Target, an antibiotic biosynthesis monooxygenase from Phyllobacteriaceae: MTQQKQRDWDRAPCAFFWEYKVAPEKAAEFEAFYGASGRWAQLYSRSDAFIRTELFRDPDDPTRYRTGDYWKSRDSFLEFLRDYSDPYDELGAECNEISQERTSAGMLLVEV

Starting binder, a nanobody: EVQLVESGGGLVQAGGSLRLSCVASGITKPSIFQAWYRQPPGNERDWVATIIRGNTFYADSVKGRFTVSRDNAKNTLYLQMNSLEPEDTATYYCWDMTNNIWGQGTLVTVSS

In silico complex, binder last:
């Protein structure tokens, strides 16, 4: 890829996505943290650069979920991580106590 | 020029261990979001593990066997791989989202 595409990635809207396997009895707790109005989305919304979180459920496998966290740019998410480091680390530690399995992660450039 | 260099790959017997290193040089931003991916022969690149500010996340296939960590003083990302299985055979890549750069990869071959 060219230097021009590298610079575009820094400032283009992006989404961080994750896939999870969640036992049915844990679904409500999972959604309270990872849902579109869940605790992660609430924390992210302190940044003007956060756009939204989307939560998807696989219709063919009700234990499979996907999330997308949408940001105005990669750089803006990095700024959020710097500016809100303590509440980010605290929520992360709390989530480590929740039983869930991750099967995939990535970042994509998006149109918003 | 920003560079990531992976090292520590090699041939190992099933059940064995390896420690991969990823050393960053030429960076101007502290690396706070880094990941390991792997590409099995003839397959797509798969996510292995992520570290964000010290919060660690693992693909289900490696959880409990692999540990990602970071030495901030040396600007080095590590992947400790234990209980290796033939299915772990792949080229392992580090990715630095903070600086948006990939390393060139280090080959891990696990024989039975």
């Amino acid at each position: 890829m060219t230097q021009q595409k590298q610079r575009d990635w820094d400032r283009a809207p992006c989404a961080f996505f994750w896939e999870y396997k969640v036992a049915p009895e844990k679904a409500a707790e999972f959604e309270a943290f990872y849902g579109a109005s869940g605790r992660w989305a609430q924390l992210y919304s302190r940044s003007d650069a956060f756009i939204r979180t989307e939560l998807f459920r696989d219709p063919d496998d009700p234990t499979r979920y996907r999330t997308g966290d949408y940001w105005k740019s990669r750089d803006s998410f990095l700024e959020f991580l710097r500016d809100y480091s303590d509440p980010y680390d605290e929520l992360g530690a709390e989530c480590n106590e929740i039983s869930q399995e991750r099967t995939s992660a990535g970042m994509l450039l998006v149109e918003v | 020029e920003v560079q990531l260099v992976e090292s520590g790959g090699g041939l190992v017997q099933a059940g064995g261990s390896l420690r991969l290193s990823c050393v960053a040089s030429g960076i101007t931003k502290p690396s706070i979001f880094q990941a390991w991916y792997r590409q099995p022969p003839g397959n797509e690149r798969d996510w292995v593990a992520t570290i964000i500010r010290g919060n660690t996340f693992y693909a289900d296939s490696v959880k409990g066997r692999f540990t990602v960590s970071r030495d901030n003083a040396k600007n080095t990302l590590y992947l400790q791989m234990n209980s290796l299985e033939p299915e772990d055979t792949a080229t392992y890549y580090c990715w630095d989202m903070t600086n948006n750069i990939w390393g060139q990869g280090t080959l891990v071959t696990v024989s039975s």

Residues are numbered sequentially along each chain as shown. The direction of every change in binding here is a computed prediction, as are the structures, and no measurement has confirmed any of them.

The site on the target mixes greasy and charged ground. Its helices offer Trp9, Phe77, Leu78 and Leu81 beside Asp10, Arg74 and Asp89. Its strands add Phe16, Trp18 and the stretch from Thr103 to Met107, and a loop brings Arg102. In the starting binder, Ile32, Phe33 and Met97 cover greasy residues, Arg53 pairs with the target's Asp89, and Phe57 lies on its Trp18 and Arg102.

## Arg53 to Leu, Asn55 to Phe, Ala59 to Val

In the start, the first incumbent, binder Arg53 packs against the target's Leu81 and Ser85 and forms a salt bridge with Asp89. Asn55 hydrogen-bonds to Asp89, and Ala59 only grazes Arg102. What happens when all three become greasy?

The variant is predicted to bind much more weakly, so the start remains the incumbent. The model gives it no dependable placement, so new contacts cannot be read. Losing polar partners for Asp89 is a likely cost, but the three changes are not separated.

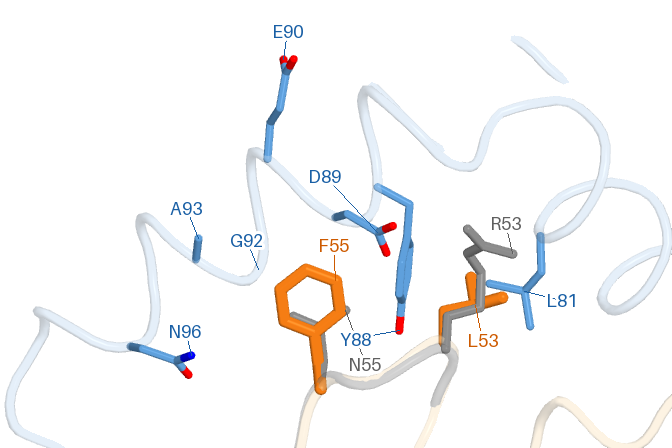
Binder changes Arg53 to Leu and Asn55 to Phe laid onto the earlier pose, with old side chains gray, new ones orange, and target residues including Leu81, Tyr88 and Asp89 blue. Each close-up shows one of several predicted models, with close polar atoms joined by dashes; the discussion ignores those that don't recur across predictions.

## Ala59 to His

Ala59 of the binder has little to do, with only a light touch on the target's Arg102. Can a larger, polar ring find more here?

Predicted binding is greatly improved, and this variant becomes the incumbent. His59 packs on the target's Thr103 and hydrogen-bonds to its backbone. The gain probably comes from filling a thinly used spot with a side chain that can both pack and hydrogen-bond.

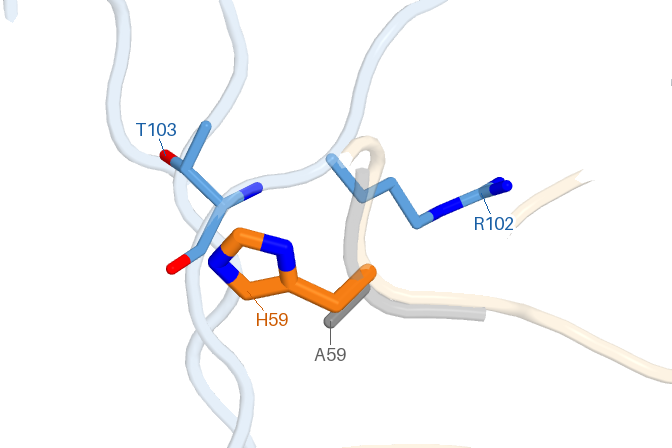
Binder change Ala59 to His beside the target's Arg102 and Thr103.

## Arg53 to Gly, Asn55 to Asp, Tyr58 to Arg

With His59 in place, Arg53 still holds the target's Asp89 and packs on Leu81 and Ser85. Asn55 now rests on Gly92, while Tyr58 has slight contact with Arg102. Does this redistribution of charge help?

It is predicted to be very harmful, and the His59 design stays the incumbent. No trustworthy arrangement emerges for the new side chains. One plausible problem is charge: Asp55 puts a negative group near the target's Asp89 just as Arg53 is removed. The share owed to each change remains unknown.

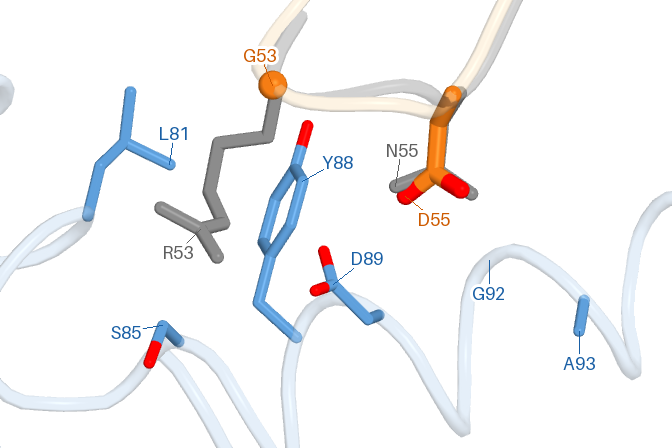
Binder changes Asn55 to Asp and Arg53 to Gly laid onto the earlier pose, near target residues Leu81, Ser85, Tyr88 and Asp89.

## Met97 to Glu

Met97 of the binder packs on the target's Phe16, Arg74 and Leu78, and its backbone hydrogen-bonds to Arg74. A glutamate could be drawn to that arginine. Is the trade worthwhile?

The modelled interaction gets much weaker, and the incumbent is kept. The model cannot place Glu97 reliably, so no pairing with Arg74 can be claimed. A charged side chain probably suits the greasy surroundings of Phe16 and Leu78 poorly.

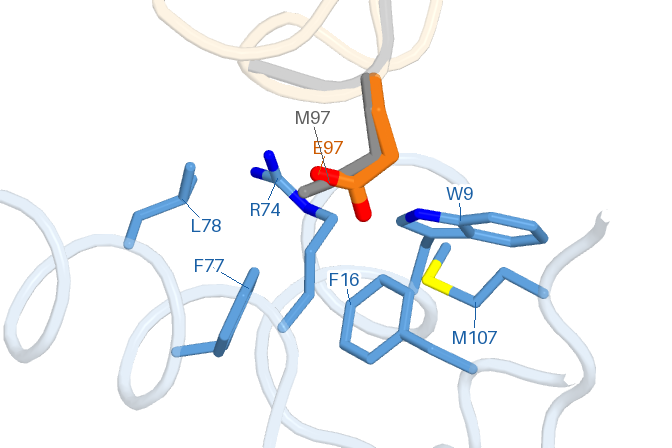
Binder change Met97 to Glu laid onto the earlier pose, with target residues including Phe16, Arg74 and Leu78.

## Met97 to Gln

The same methionine, with the same contacts, can be swapped for a side chain of similar length that is polar but uncharged. Does removing the charge rescue the idea?

No: this variant too is predicted to bind far more weakly, and Met97 stays in the incumbent. Its pose is again unresolved. Since both polar replacements fail in the predictions, polarity itself looks like a likely difficulty at this position.

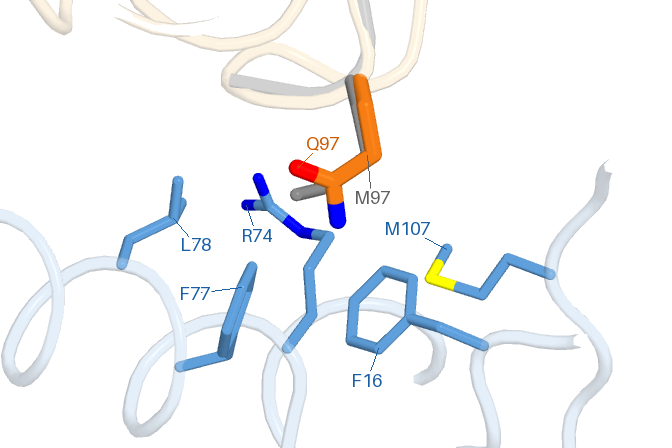
Binder change Met97 to Gln laid onto the earlier pose, with target residues including Phe16, Arg74 and Met107.

## Asn100 to Arg

Asn100 of the binder hydrogen-bonds to the target's Gln6 and packs on Gln6 and Trp9. What does a long, positively charged side chain do in its place?

The modelled interface deteriorates badly, so the incumbent keeps Asn100. With the new placement uncertain, the contacts do not explain the result. Positive charge near the target's Arg74 is a possible liability.

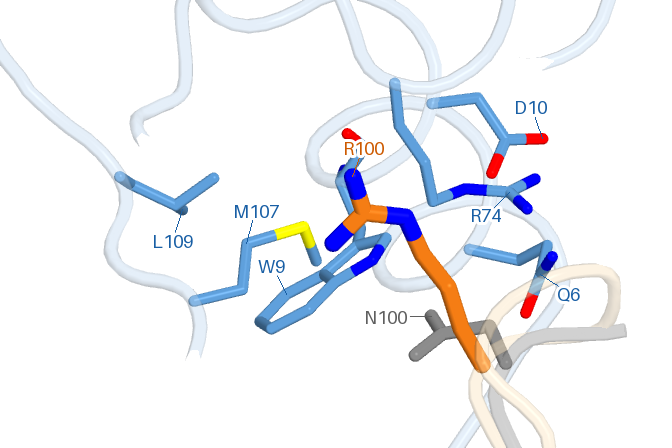
Binder change Asn100 to Arg laid onto the earlier pose, with target residues including Gln6, Trp9, Asp10 and Arg74.

## Phe57 to Glu

Phe57 of the binder packs on the target's Trp18 and Arg102. Glutamate gives up the aromatic ring but offers Arg102 an opposite charge. Which matters more?

Predicted binding is sharply reduced, and Phe57 remains. The model offers no firm position for Glu57. The likely loss is greasy contact with Trp18, which a charged group replaces poorly.

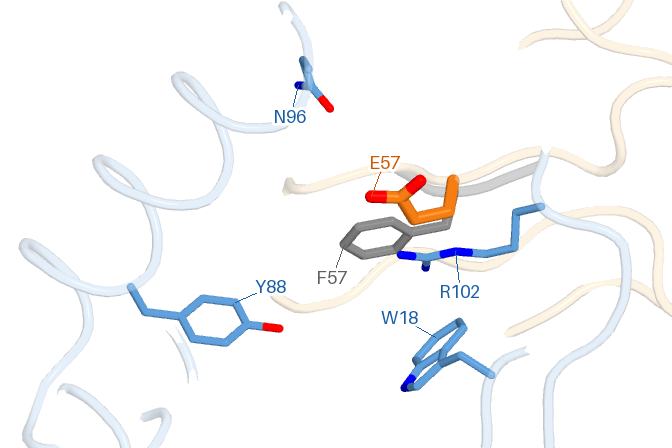
Binder change Phe57 to Glu, with target residues Trp18, Tyr88, Asn96 and Arg102.

## Asn100 to Ile

Asn100 still bonds to the target's Gln6 and lies against Trp9. If a charged replacement is one extreme, how does a purely greasy one behave?

It is predicted to be very harmful as well, leaving the incumbent unchanged. No settled contacts are available for Ile100. Its side chain cannot hydrogen-bond, so losing the link to Gln6 may be part of the cost.

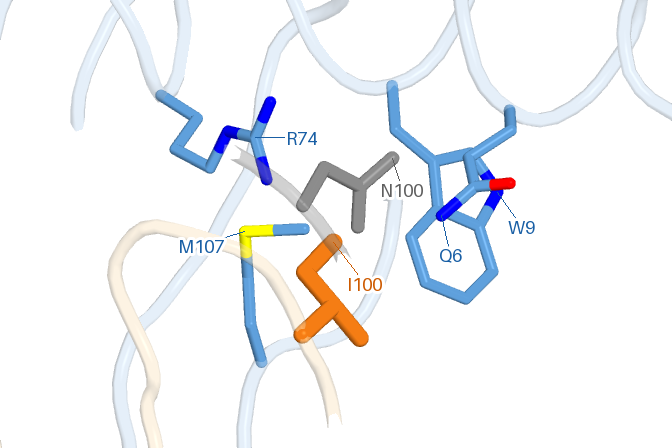
Binder change Asn100 to Ile, with target residues Gln6, Trp9, Arg74 and Met107.

## Thr98 to Phe

Thr98 of the binder hydrogen-bonds through its backbone to the target's Arg74. Is a large aromatic side chain worth risking that bond?

Predicted binding is improved, and the Phe98 variant becomes the incumbent. The backbone bond disappears, but Phe98 packs on the target's Arg74, Phe77, Leu78 and Leu81. Nearby, binder Lys29 gains a salt bridge with Asp10, and both Lys29 and Pro30 now pack on Leu78; Met97 gives up its contact there. Broad greasy contact probably outweighs the lost bond.

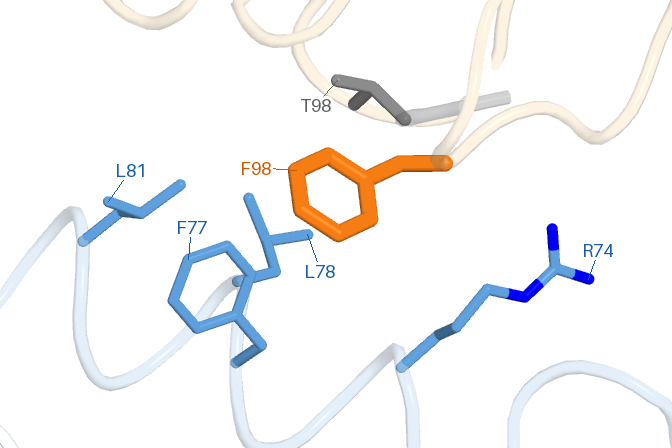
Binder change Thr98 to Phe, with target residues Arg74, Phe77, Leu78 and Leu81.

## Ile32 to Leu

Ile32 of the binder packs on the target's Leu78 and Leu81. Leucine is equally greasy and has the same number of atoms. Is it an even exchange?

The variant is predicted to bind much more weakly, so Ile32 is retained. Without a reliable pose, the contacts do not explain so large a drop. The different branching of the two side chains may matter in a crowded spot.

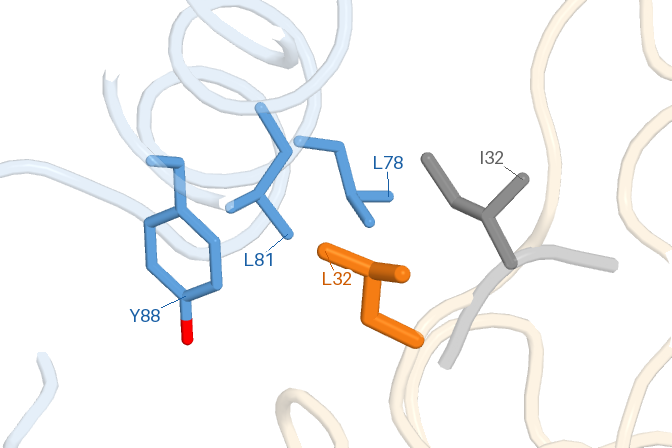
Binder change Ile32 to Leu, with target residues Leu78, Leu81 and Tyr88.

## Pro30 to Ser

Pro30 of the binder has packed on the target's Leu78 since Phe98 arrived. Can small, polar serine stand in?

The modelled interaction weakens greatly, and the incumbent keeps its proline. Ser30 has no dependable placement. Serine offers less greasy surface to Leu78, a reasonable but partial explanation.

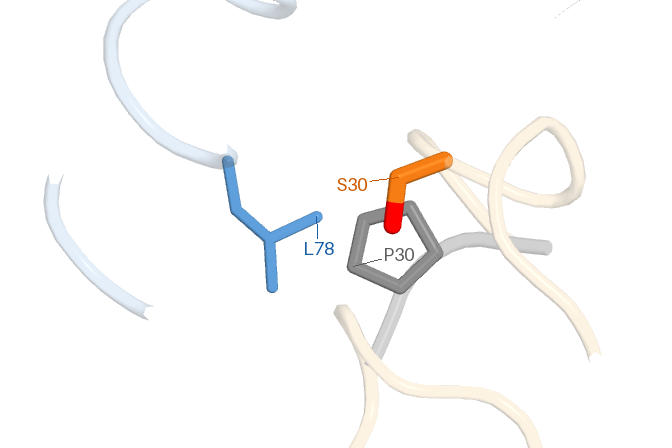
Binder change Pro30 to Ser beside the target's Leu78.

## Ile32 to Leu, Asn55 to Phe, His59 to Tyr

Ile32 covers the target's Leu78 and Leu81, Asn55 rests on Gly92, and His59 packs on Thr103 while bonding to its backbone. Could two new aromatic rings compensate for the leucine seen before?

They do not: the variant is predicted to be very harmful, and the incumbent stands. Its contacts are left undefined. Ile32 to Leu is already harmful alone in the predictions, which may account for much of this; the effects of Phe55 and Tyr59 stay hidden.

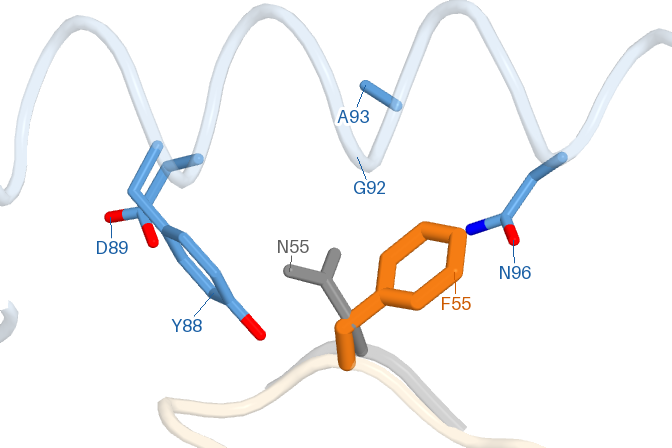
Binder change Asn55 to Phe laid onto the earlier pose, with target residues including Tyr88, Asp89 and Gly92.

## Arg53 to Gly, Phe57 to Met, Met97 to Ala

Arg53 forms its salt bridge with the target's Asp89 and packs on Leu81, Ser85 and Tyr88. Phe57 covers Trp18 and Arg102; Met97 covers Phe16, Arg74 and Met107. How much side chain can be trimmed?

Not this much, it seems. Predicted binding is strongly reduced, and the incumbent is unchanged. The model finds no secure arrangement. Lost charge pairing at 53 and lost greasy surface at 97 are both plausible causes, but nothing here tells them apart.

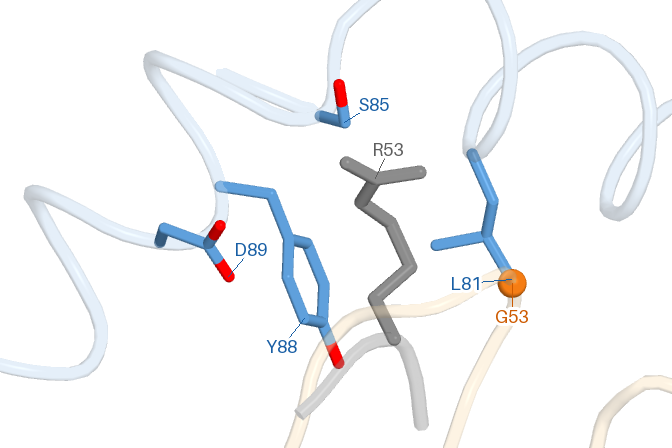
Binder change Arg53 to Gly, with target residues Leu81, Ser85, Tyr88 and Asp89.

## Gly54 to Arg, Phe57 to Met, Asn100 to Glu

Gly54 has no steady contact with the target. Phe57 packs on its Trp18 and Arg102, and Asn100 now packs on Trp9 and Arg74. Do two new charges and a methionine work together?

The modelled interface improves, and this triple variant becomes the incumbent. Arg54 forms a salt bridge with the target's Asp89, Glu100 forms one with Arg74, and Met57 keeps both contacts of Phe57. Against this, Glu100 sits near the like-charged Asp10, and binder Tyr37 loses its bond to the backbone of Ala105. Opposite charges probably help, though the credit cannot be divided.

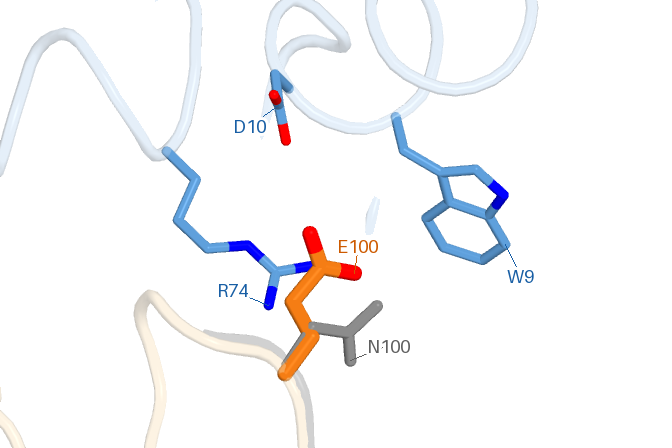
Binder change Asn100 to Glu, with target residues Trp9, Asp10 and Arg74.

## Met57 to Gln

Met57 of the binder now lies on the target's Trp18 and Arg102. Will a polar side chain of similar length serve as well?

It is predicted to bind far more weakly, so Met57 stays. Yet Gln57 packs on the same two residues, so the list of contacts does not explain the fall. A polar group may simply be a poorer match for Trp18.

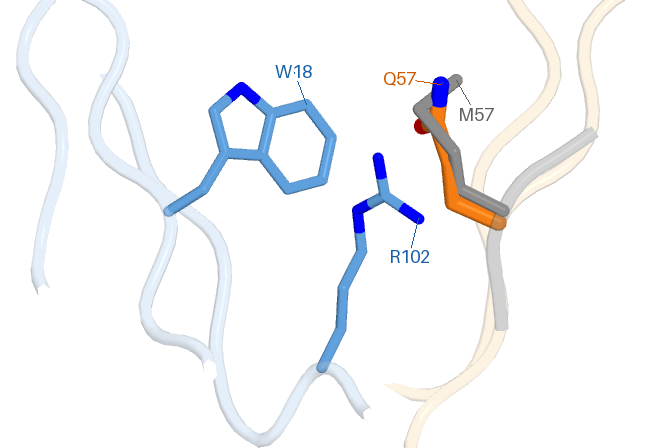
Binder change Met57 to Gln, with target residues Trp18 and Arg102.

## Arg54 to Asn

Arg54 of the binder packs on the target's Asp89 and forms a salt bridge with it. Is the full charge needed?

Predicted binding is essentially unchanged, and the incumbent keeps Arg54. Asn54 hydrogen-bonds to Asp89 instead. A neutral polar partner apparently serves about as well here, perhaps because Arg53 already supplies positive charge.

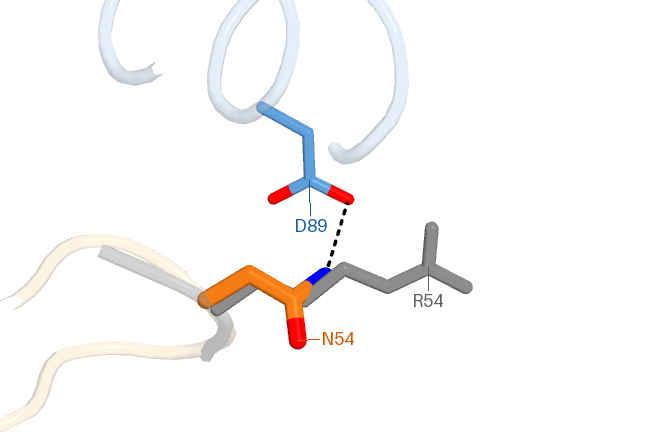
Binder change Arg54 to Asn beside the target's Asp89.

## What this target wants

The overall best is the incumbent left standing: the start with Ala59 to His, Thr98 to Phe, Gly54 to Arg, Phe57 to Met and Asn100 to Glu. It is predicted to bind much more tightly than the start.

Final binder: EVQLVESGGGLVQAGGSLRLSCVASGITKPSIFQAWYRQPPGNERDWVATIIRRNTMYHDSVKGRFTVSRDNAKNTLYLQMNSLEPEDTATYYCWDMFNEIWGQGTLVTVSS

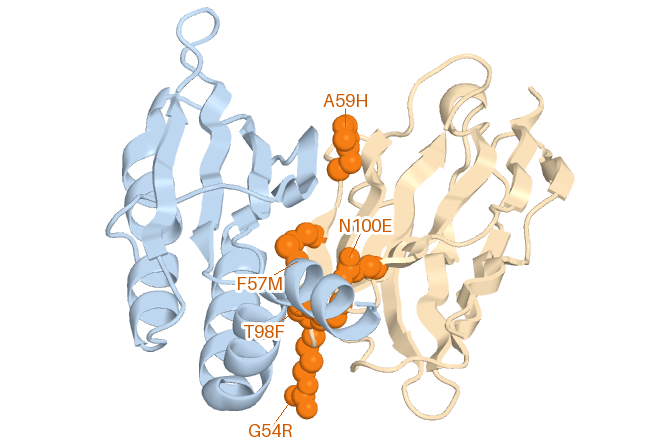
The whole final complex, with the target pale blue, the binder pale orange, and the side chains that differ from the start shown as orange spheres.

The predictions favor a greasy core on the binder. Position 98 benefits from an aromatic ring over the target's Phe77, Leu78 and Leu81. Position 97 favors methionine over glutamate or glutamine, and position 32 favors isoleucine even over leucine. Proline is preferred to serine at 30. Position 57 wants a greasy side chain against Trp18: methionine is accepted within a successful combination, while glutamate and glutamine are predicted to be harmful.

Around that core, polar groups need suitable partners. Histidine at 59 is strongly favored over alanine beside Thr103. Keeping Arg53 near Asp89 looks prudent, though it was only ever replaced along with other residues. At 54, arginine and asparagine are predicted to be equivalent. At 100, arginine and isoleucine are disfavored, while glutamate facing Arg74 is promising but untested alone.

The predictions therefore advise against polar side chains at 57 and 97, and against assuming that similar greasy residues are interchangeable at 32. Changing several contact residues at once is also risky: most such combinations are predicted to do badly, and they leave the cause unclear.